Designing a minibinder against HisH

The target is imidazole glycerol phosphate synthase subunit HisH, from Rhodospirillales: MKVALIDYGVGNVQSVLNSVRRSGGNAQVVETHEDLTHFQFDRVIFPGVGAIGKSLQEFRARGLDSALKEAVLDRGIPLLGICVGMQMLFQEAEEFGTHKGLGLLPGRVVRLKEDTKDNSQIPLRLPHVGWNTVTPSGNHPLFENVGVTDFYFVHSYAAECDDNVVLARTQYGHAFPSAVGHGAVLGVQFHPEKSSRVGEQLIRNFLAWQPC

The starting binder has 94 residues: HELKLPPEVQQYLRELLPVLLITIHYMKMAEKDPDLKDDLDVLASMFFDYLEEFVKAVKKKMPGATDEQIQQVIDKMFKRAGITEQEFKDKLNQ

Predicted starting complex, target first:
Amino acid sequence: MKVALIDYGVGNVQSVLNSVRRSGGNAQVVETHEDLTHFQFDRVIFPGVGAIGKSLQEFRARGLDSALKEAVLDRGIPLLGICVGMQMLFQEAEEFGTHKGLGLLPGRVVRLKEDTKDNSQIPLRLPHVGWNTVTPSGNHPLFENVGVTDFYFVHSYAAECDDNVVLARTQYGHAFPSAVGHGAVLGVQFHPEKSSRVGEQLIRNFLAWQPC
Amino acid sequence: HELKLPPEVQQYLRELLPVLLITIHYMKMAEKDPDLKDDLDVLASMFFDYLEEFVKAVKKKMPGATDEQIQQVIDKMFKRAGITEQEFKDKLNQ
Repeated sequence: MKVALIDYGVGNVQSVLNSVRRSGGNAQVVETHEDLTHFQFDRVIFPGVGAIGKSLQEFRARGLDSALKEAVLDRGIPLLGICVGMQMLFQEAEEFGTHKGLGLLPGRVVRLKEDTKDNSQIPLRLPHVGWNTVTPSGNHPLFENVGVTDFYFVHSYAAECDDNVVLARTQYGHAFPSAVGHGAVLGVQFHPEKSSRVGEQLIRNFLAWQPC
Repeated sequence: HELKLPPEVQQYLRELLPVLLITIHYMKMAEKDPDLKDDLDVLASMFFDYLEEFVKAVKKKMPGATDEQIQQVIDKMFKRAGITEQEFKDKLNQ
């Protein structure tokens, strides 16, 4: 199982690399358009922390946007975007201005709502940091043998998209999509590389996944 | 000469300050619990990326703003957080 792990200058690449290797993947770091087109791989993972606008800029400067789209759309290679990597999959994002995303999934990324459903007088703290429950919406293989359990989050922005691409939801004041997917394209808002055994199981599921 | 911030830039600052506050909180916790170092590194990375995007947004919305004027806004944010920018950077490098 050969895995392309995209490094476009973000800080969590080593943690993801270690997690993929513990999960039985032969991970290879990929930094450029040429790397993605030159190597043969069965899966693509791209992580991300920090700002989506900066991440998109770095991604595009390396030609990775076109290479990723070719890998997924033309070659059908399964893709997992992690945290900011998930956010980049959508059509646009509103974070210190408006940014065009990769457009692989319908929807957009917006700041989490700071109010609570119970009309609390204390606004929710952002960023959302820590362990929180992920509830799968159906039976997608990504969550095989994972069930309803906690994963690690650190983010201030989340997807706003139709239910048909939502694979799991998480409550933080309001519900937000914590996992998404369409075709061979998957994304998770949490960090499986920081989520201990359940995170490792989710990565194993991704590596074993055969999209229809 | 103090910079008058448009509403959009004021909103960006309101988004930036909470990231600073939680990063400072994790700095204090990580002094006692080394297992939180990775979490602190992620939060610090997020803060500096957001700060970079904030500066870009200010320059785009206010092309006449000088670096010194923008720095005064940043200094005021750190003052609200109860720490100087230099103290913050020094503690992150410990």

The site consists mostly of target loops. Binder helix 1 runs past the target's F96, R111, P127 and Y157, while helix 2 covers its V49 to K54, Y152 and V154 and also reaches F96. All the complexes are computer models, so every outcome is a prediction rather than a measurement. Each round makes replacements in the reference, the best binder so far.

What happens with D to E at position 38, in helix 2? Predicted binding is essentially unchanged. The aspartate only grazes target K194, whereas the longer glutamate forms a salt bridge with it and a hydrogen bond to target S15. These may merely repay the cost of shedding water, and D38 stays.

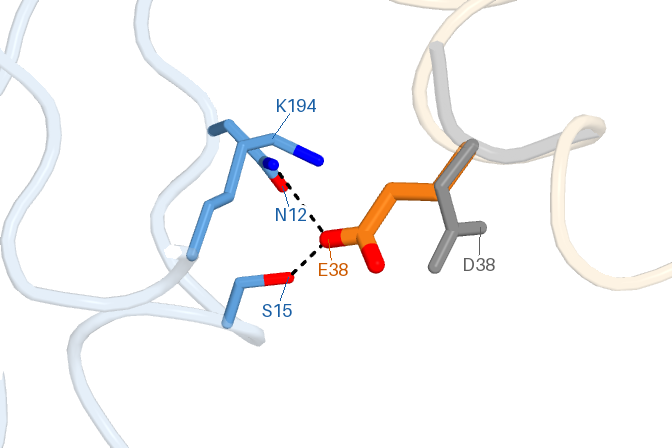
D to E at position 38 near target S15 and K194, with the old side chain gray, the new one orange and target residues blue. In every panel, a dashed line is a polar contact in that particular model; some don't hold up in repeat predictions, and the text doesn't count them.

What about S to M at position 45 with M to Y at position 46? The pair ranks about level with the reference and is dropped. M45 rests against target V49, which serine hardly reached. Y46 keeps target V154 and hydrogen bonds to its backbone, but exchanges target P127 for V49 and G50. Gains and losses may cancel.

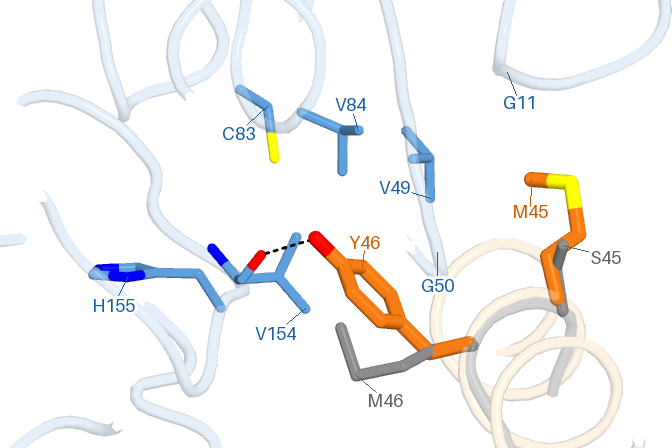
S to M at position 45 and M to Y at position 46, with target V49, G50 and V154.

How does the binder fare with E to Q at position 15 and E to A at position 52? It ranks worse. Q15 keeps the hydrogen bond to target Y157 but leaves target R111 for F96, and A52 gives up the salt bridge to target K54. Removing acids near basic residues plausibly hurts, although the binder also sits differently, and neither replacement can be blamed alone.

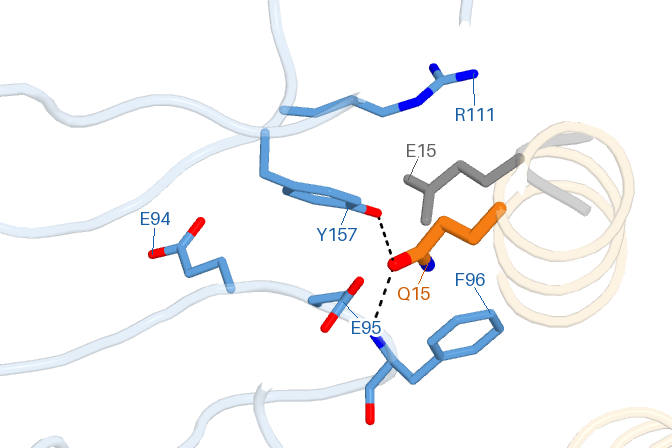
E to Q at position 15, with target F96, R111 and Y157.

What follows from D to Q at position 39, in helix 2? Predicted binding is sharply reduced. The aspartate lies against target Y152 and hydrogen bonds to it. With glutamine the binder cannot be placed reliably, so there are no new contacts to interpret. A short, charged acceptor may suit this tyrosine much better than a longer, neutral amide.

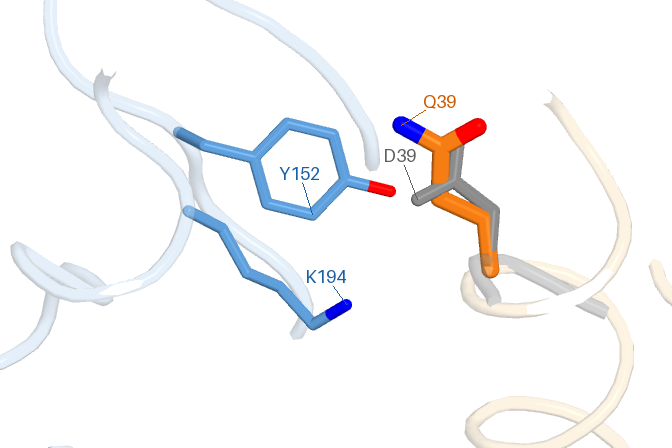
D to Q at position 39, overlaid on the reference pose beside target Y152 and K194.

And Y to S at position 12, in helix 1? This replacement is predicted to destabilize the complex. Tyrosine leans on target F96 and hydrogen bonds to the backbone of target G97. Serine still touches F96 but loses that bond, probably because its hydroxyl cannot reach as far, and it offers less packing surface.

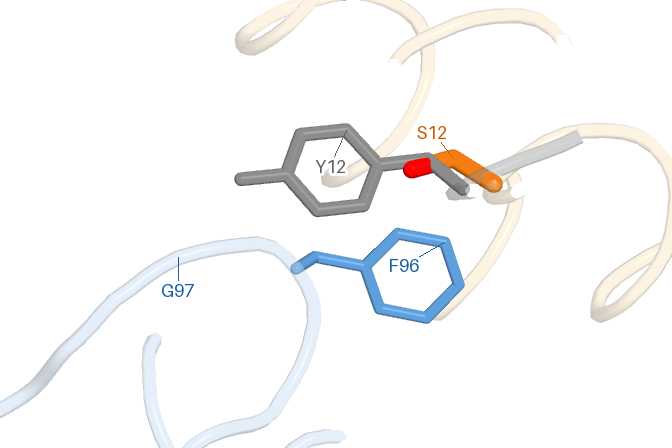
Y to S at position 12, with target F96 and G97.

Where does E to R at position 15, with E to P at position 53, leave the design? Far behind in the prediction. R15 loses the hydrogen bond to target Y157 and brings a positive charge close to target R111. P53 still meets target F96, but proline may distort helix 2. That would fit its neighbors' losses: binder D49, E52 and F54 lose contacts with target G50, K54 and F96, respectively. Either replacement could be responsible, or both.

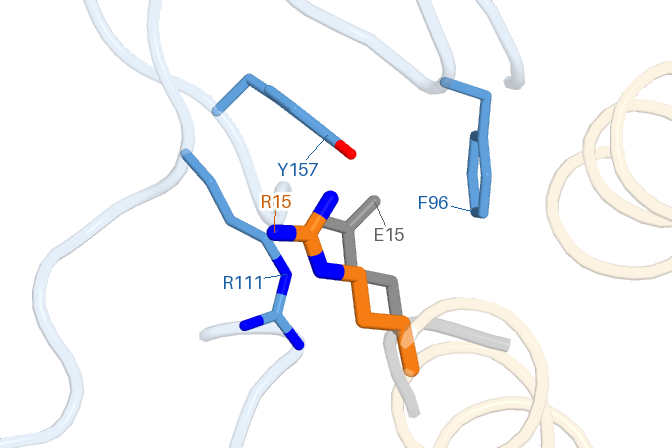
E to R at position 15, with target F96, R111 and Y157.

What does P to S at position 18 do? It improves predicted binding, and this design becomes the reference. Proline only brushes target L126 and P127, and serine touches these and target R111 just as lightly. The contacts do not explain the gain; perhaps helix 1 settles more easily without a proline.

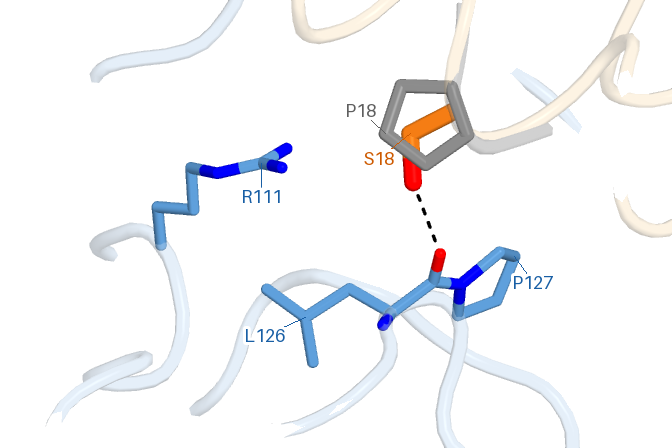
P to S at position 18, with target R111, L126 and P127.

What comes of E to H at position 15 together with S to I at position 45? The calculation favors the pair, and both enter the reference. H15 gives up glutamate's salt bridge to target R111 and hydrogen bond to Y157, but nestles among target R111, L126, S156 and Y157, hydrogen bonding to S156. I45 puts a hydrophobic side chain against target V49, which serine only skimmed. Binder Q11 also gains contact with target R111, and M46 with target H155, though some packing on target G50 and K54 is lost. A closer fit is a likely reason, but the credit cannot be divided.

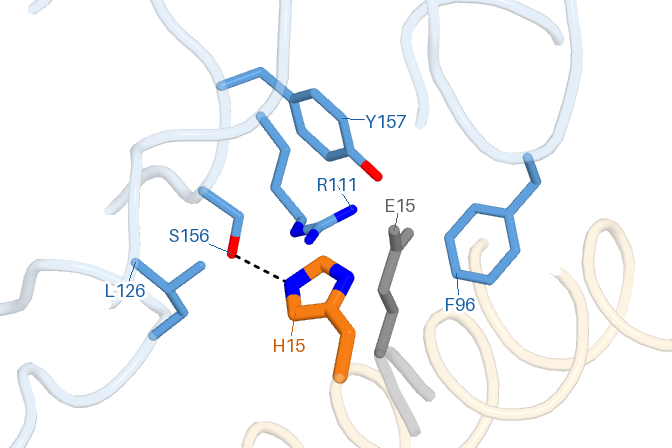
E to H at position 15, with target R111, L126, S156 and Y157.

How does Y to Q at position 50, in helix 2, compare? It ranks about the same, so Y50 stays. Tyrosine spans target A51, F96 and Y157, while glutamine retains only F96. Nearby contacts rearrange: binder H15 loses its bond to target S156, but it and binder L16 pick up target F96, which may compensate.

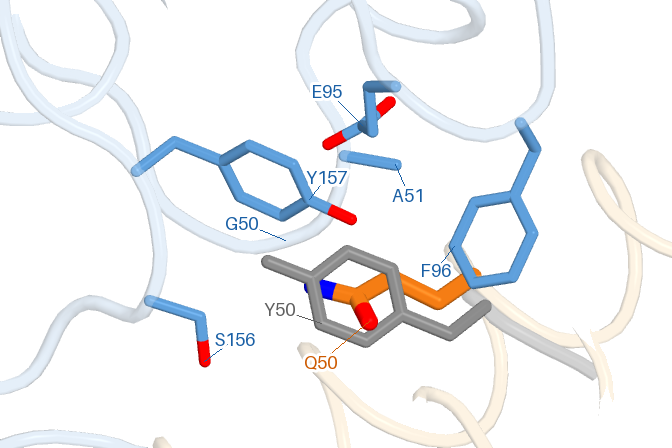
Y to Q at position 50, with target A51, F96 and Y157.

And one turn along, F to V at position 54? The calculation disfavors it. Both residues touch target F96, but with valine, binder H15 loses packing against target S156, and binder M46 against target H155. A large aromatic ring may brace the interface better than a small branched side chain.

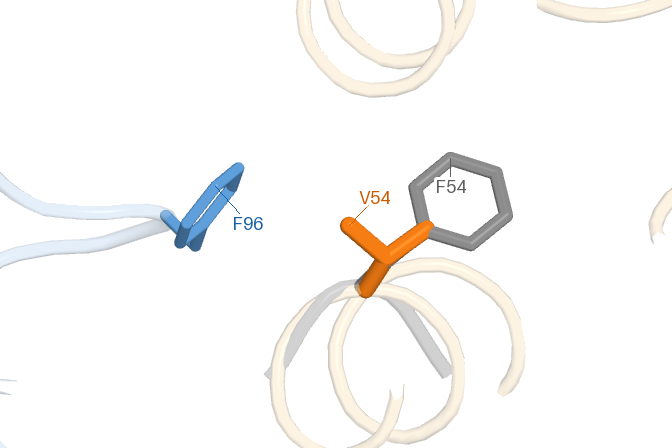
F to V at position 54, with target F96.

What is the effect of V to T at position 19, in helix 1? Predicted binding holds steady, and the reference keeps valine. Threonine has nearly the same shape and still sits against target P127, which may be why it is tolerated. Among other shifts, binder H15 moves its hydrogen bond from target S156 to R111.

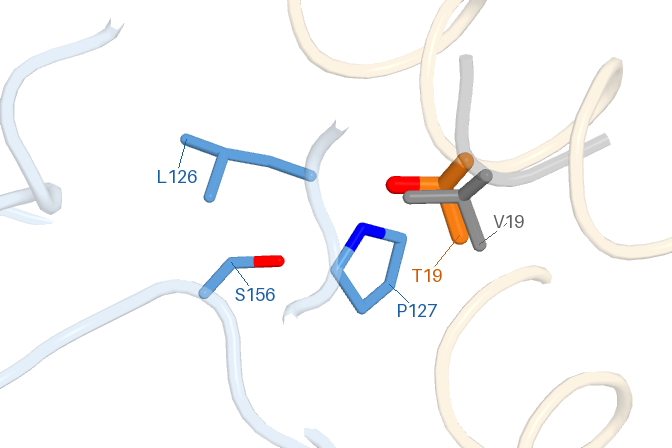
V to T at position 19, with target L126, P127 and S156.

Does V to M at position 42, in helix 2, change the ranking? Not appreciably, so V42 remains. Methionine preserves contact with target V49 and V154 and extends to H191 and K194, while binder M46 loses target H155. That loss, or the cost of ordering a flexible side chain, may offset the extra reach.

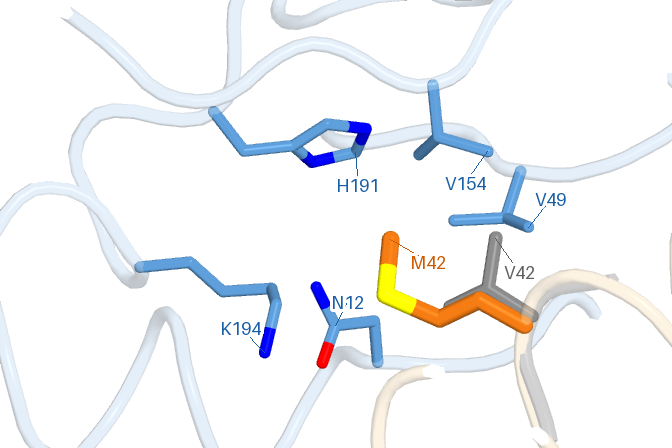
V to M at position 42, with target V49, V154, H191 and K194.

What happens when Y to L at position 12 accompanies D to G at position 49? The design comes out behind in the prediction. L12 keeps target F96 but cannot hydrogen bond to target G97. D49 had rested on target G50 and A51, bonded to the A51 backbone and paired with K54; glycine leaves only a faint touch on A51. Glycine may also loosen helix 2, but this round cannot separate the two replacements.

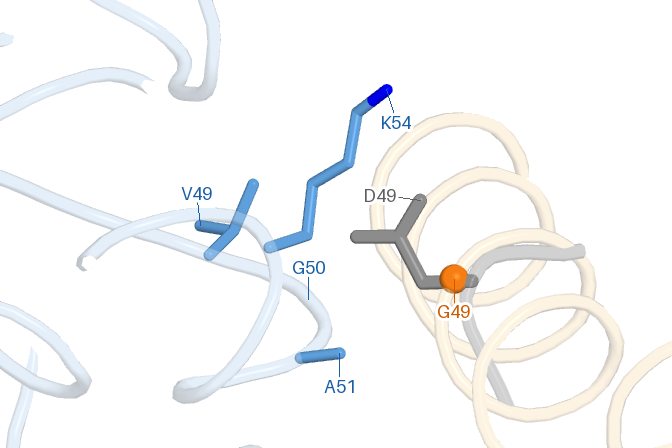
D to G at position 49, with target G50, A51 and K54.

What about F to Y at position 54 with K to R at position 91? Predicted binding is about the same, and neither is kept. Tyrosine lies against target F96 as phenylalanine does, consistent with a preference for a ring here. Position 91, in helix 4, makes no lasting target contact with either side chain.

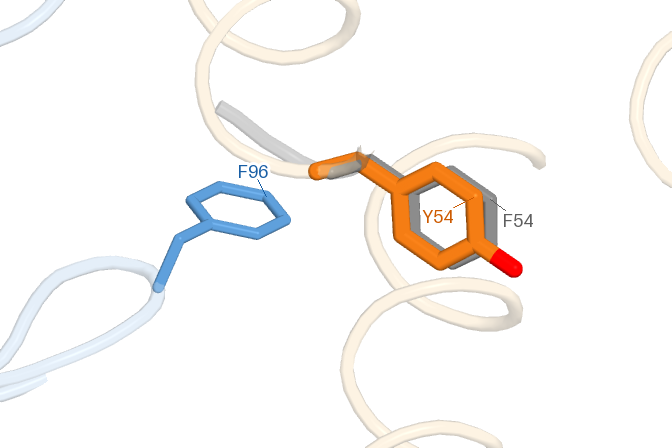
F to Y at position 54, with target F96.

How does Y to L at position 12 fare alongside H to E at position 25? The pair comes out about even, and the reference stands. L12 again keeps target F96 and loses the bond to G97. E25 forms a salt bridge with target R125, where histidine had no stable partner. Either leucine costs little, pointing to G49 as the earlier problem, or the new bridge masks its cost.

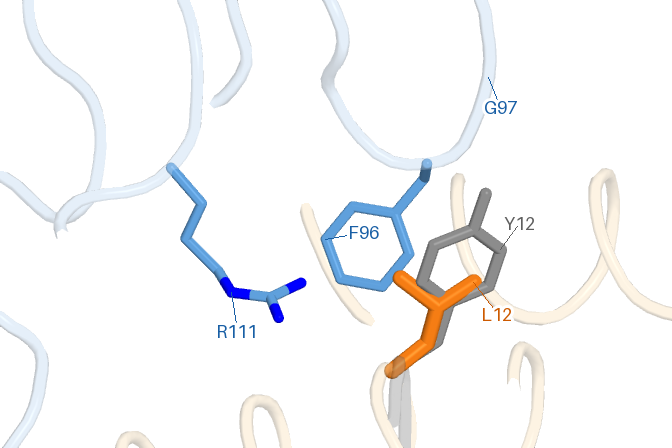
Y to L at position 12, with target F96, G97 and R111.

The best design carries P to S at position 18, E to H at position 15 and S to I at position 45. It ranks far better than the start, and in its confidently predicted interface S18 hydrogen bonds to the backbone of target L126. Its sequence is: HELKLPPEVQQYLRHLLSVLLITIHYMKMAEKDPDLKDDLDVLAIMFFDYLEEFVKAVKKKMPGATDEQIQQVIDKMFKRAGITEQEFKDKLNQ

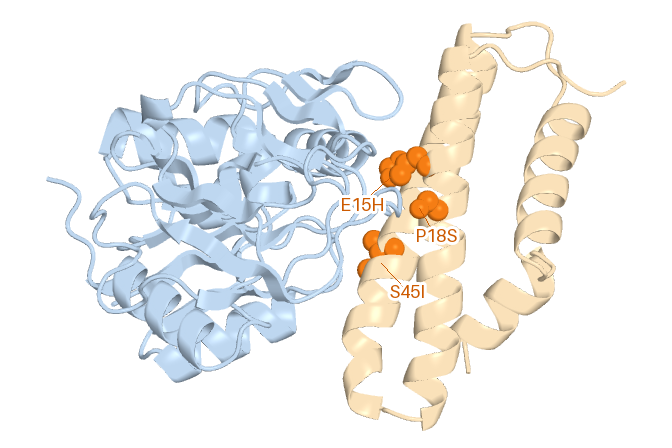
The whole final complex, with the target pale blue, the binder pale orange and the replaced side chains H15, S18 and I45 as orange spheres.

What, then, does this target want from a binder? Around target F96, the predictions favor large side chains: an aromatic ring at binder position 54, and at 12 a tyrosine that also reaches the target backbone. Along helix 2 they favor aspartate at 39 for target Y152 and, on evidence from paired replacements, acids at 49 and 52 for target K54. They prefer serine to proline at 18, and favor histidine at 15 together with isoleucine at 45. Binder positions 19, 22, 42 and 46 supply hydrophobic contact around target P127 and V154, with some latitude at 19 and 42, as at 50.

The predictions argue against glutamine at 39 and small side chains at 12 or 54 and, less separably, against arginine facing target R111 and proline or glycine within helix 2. They do not reward an added salt bridge or a longer reach for its own sake.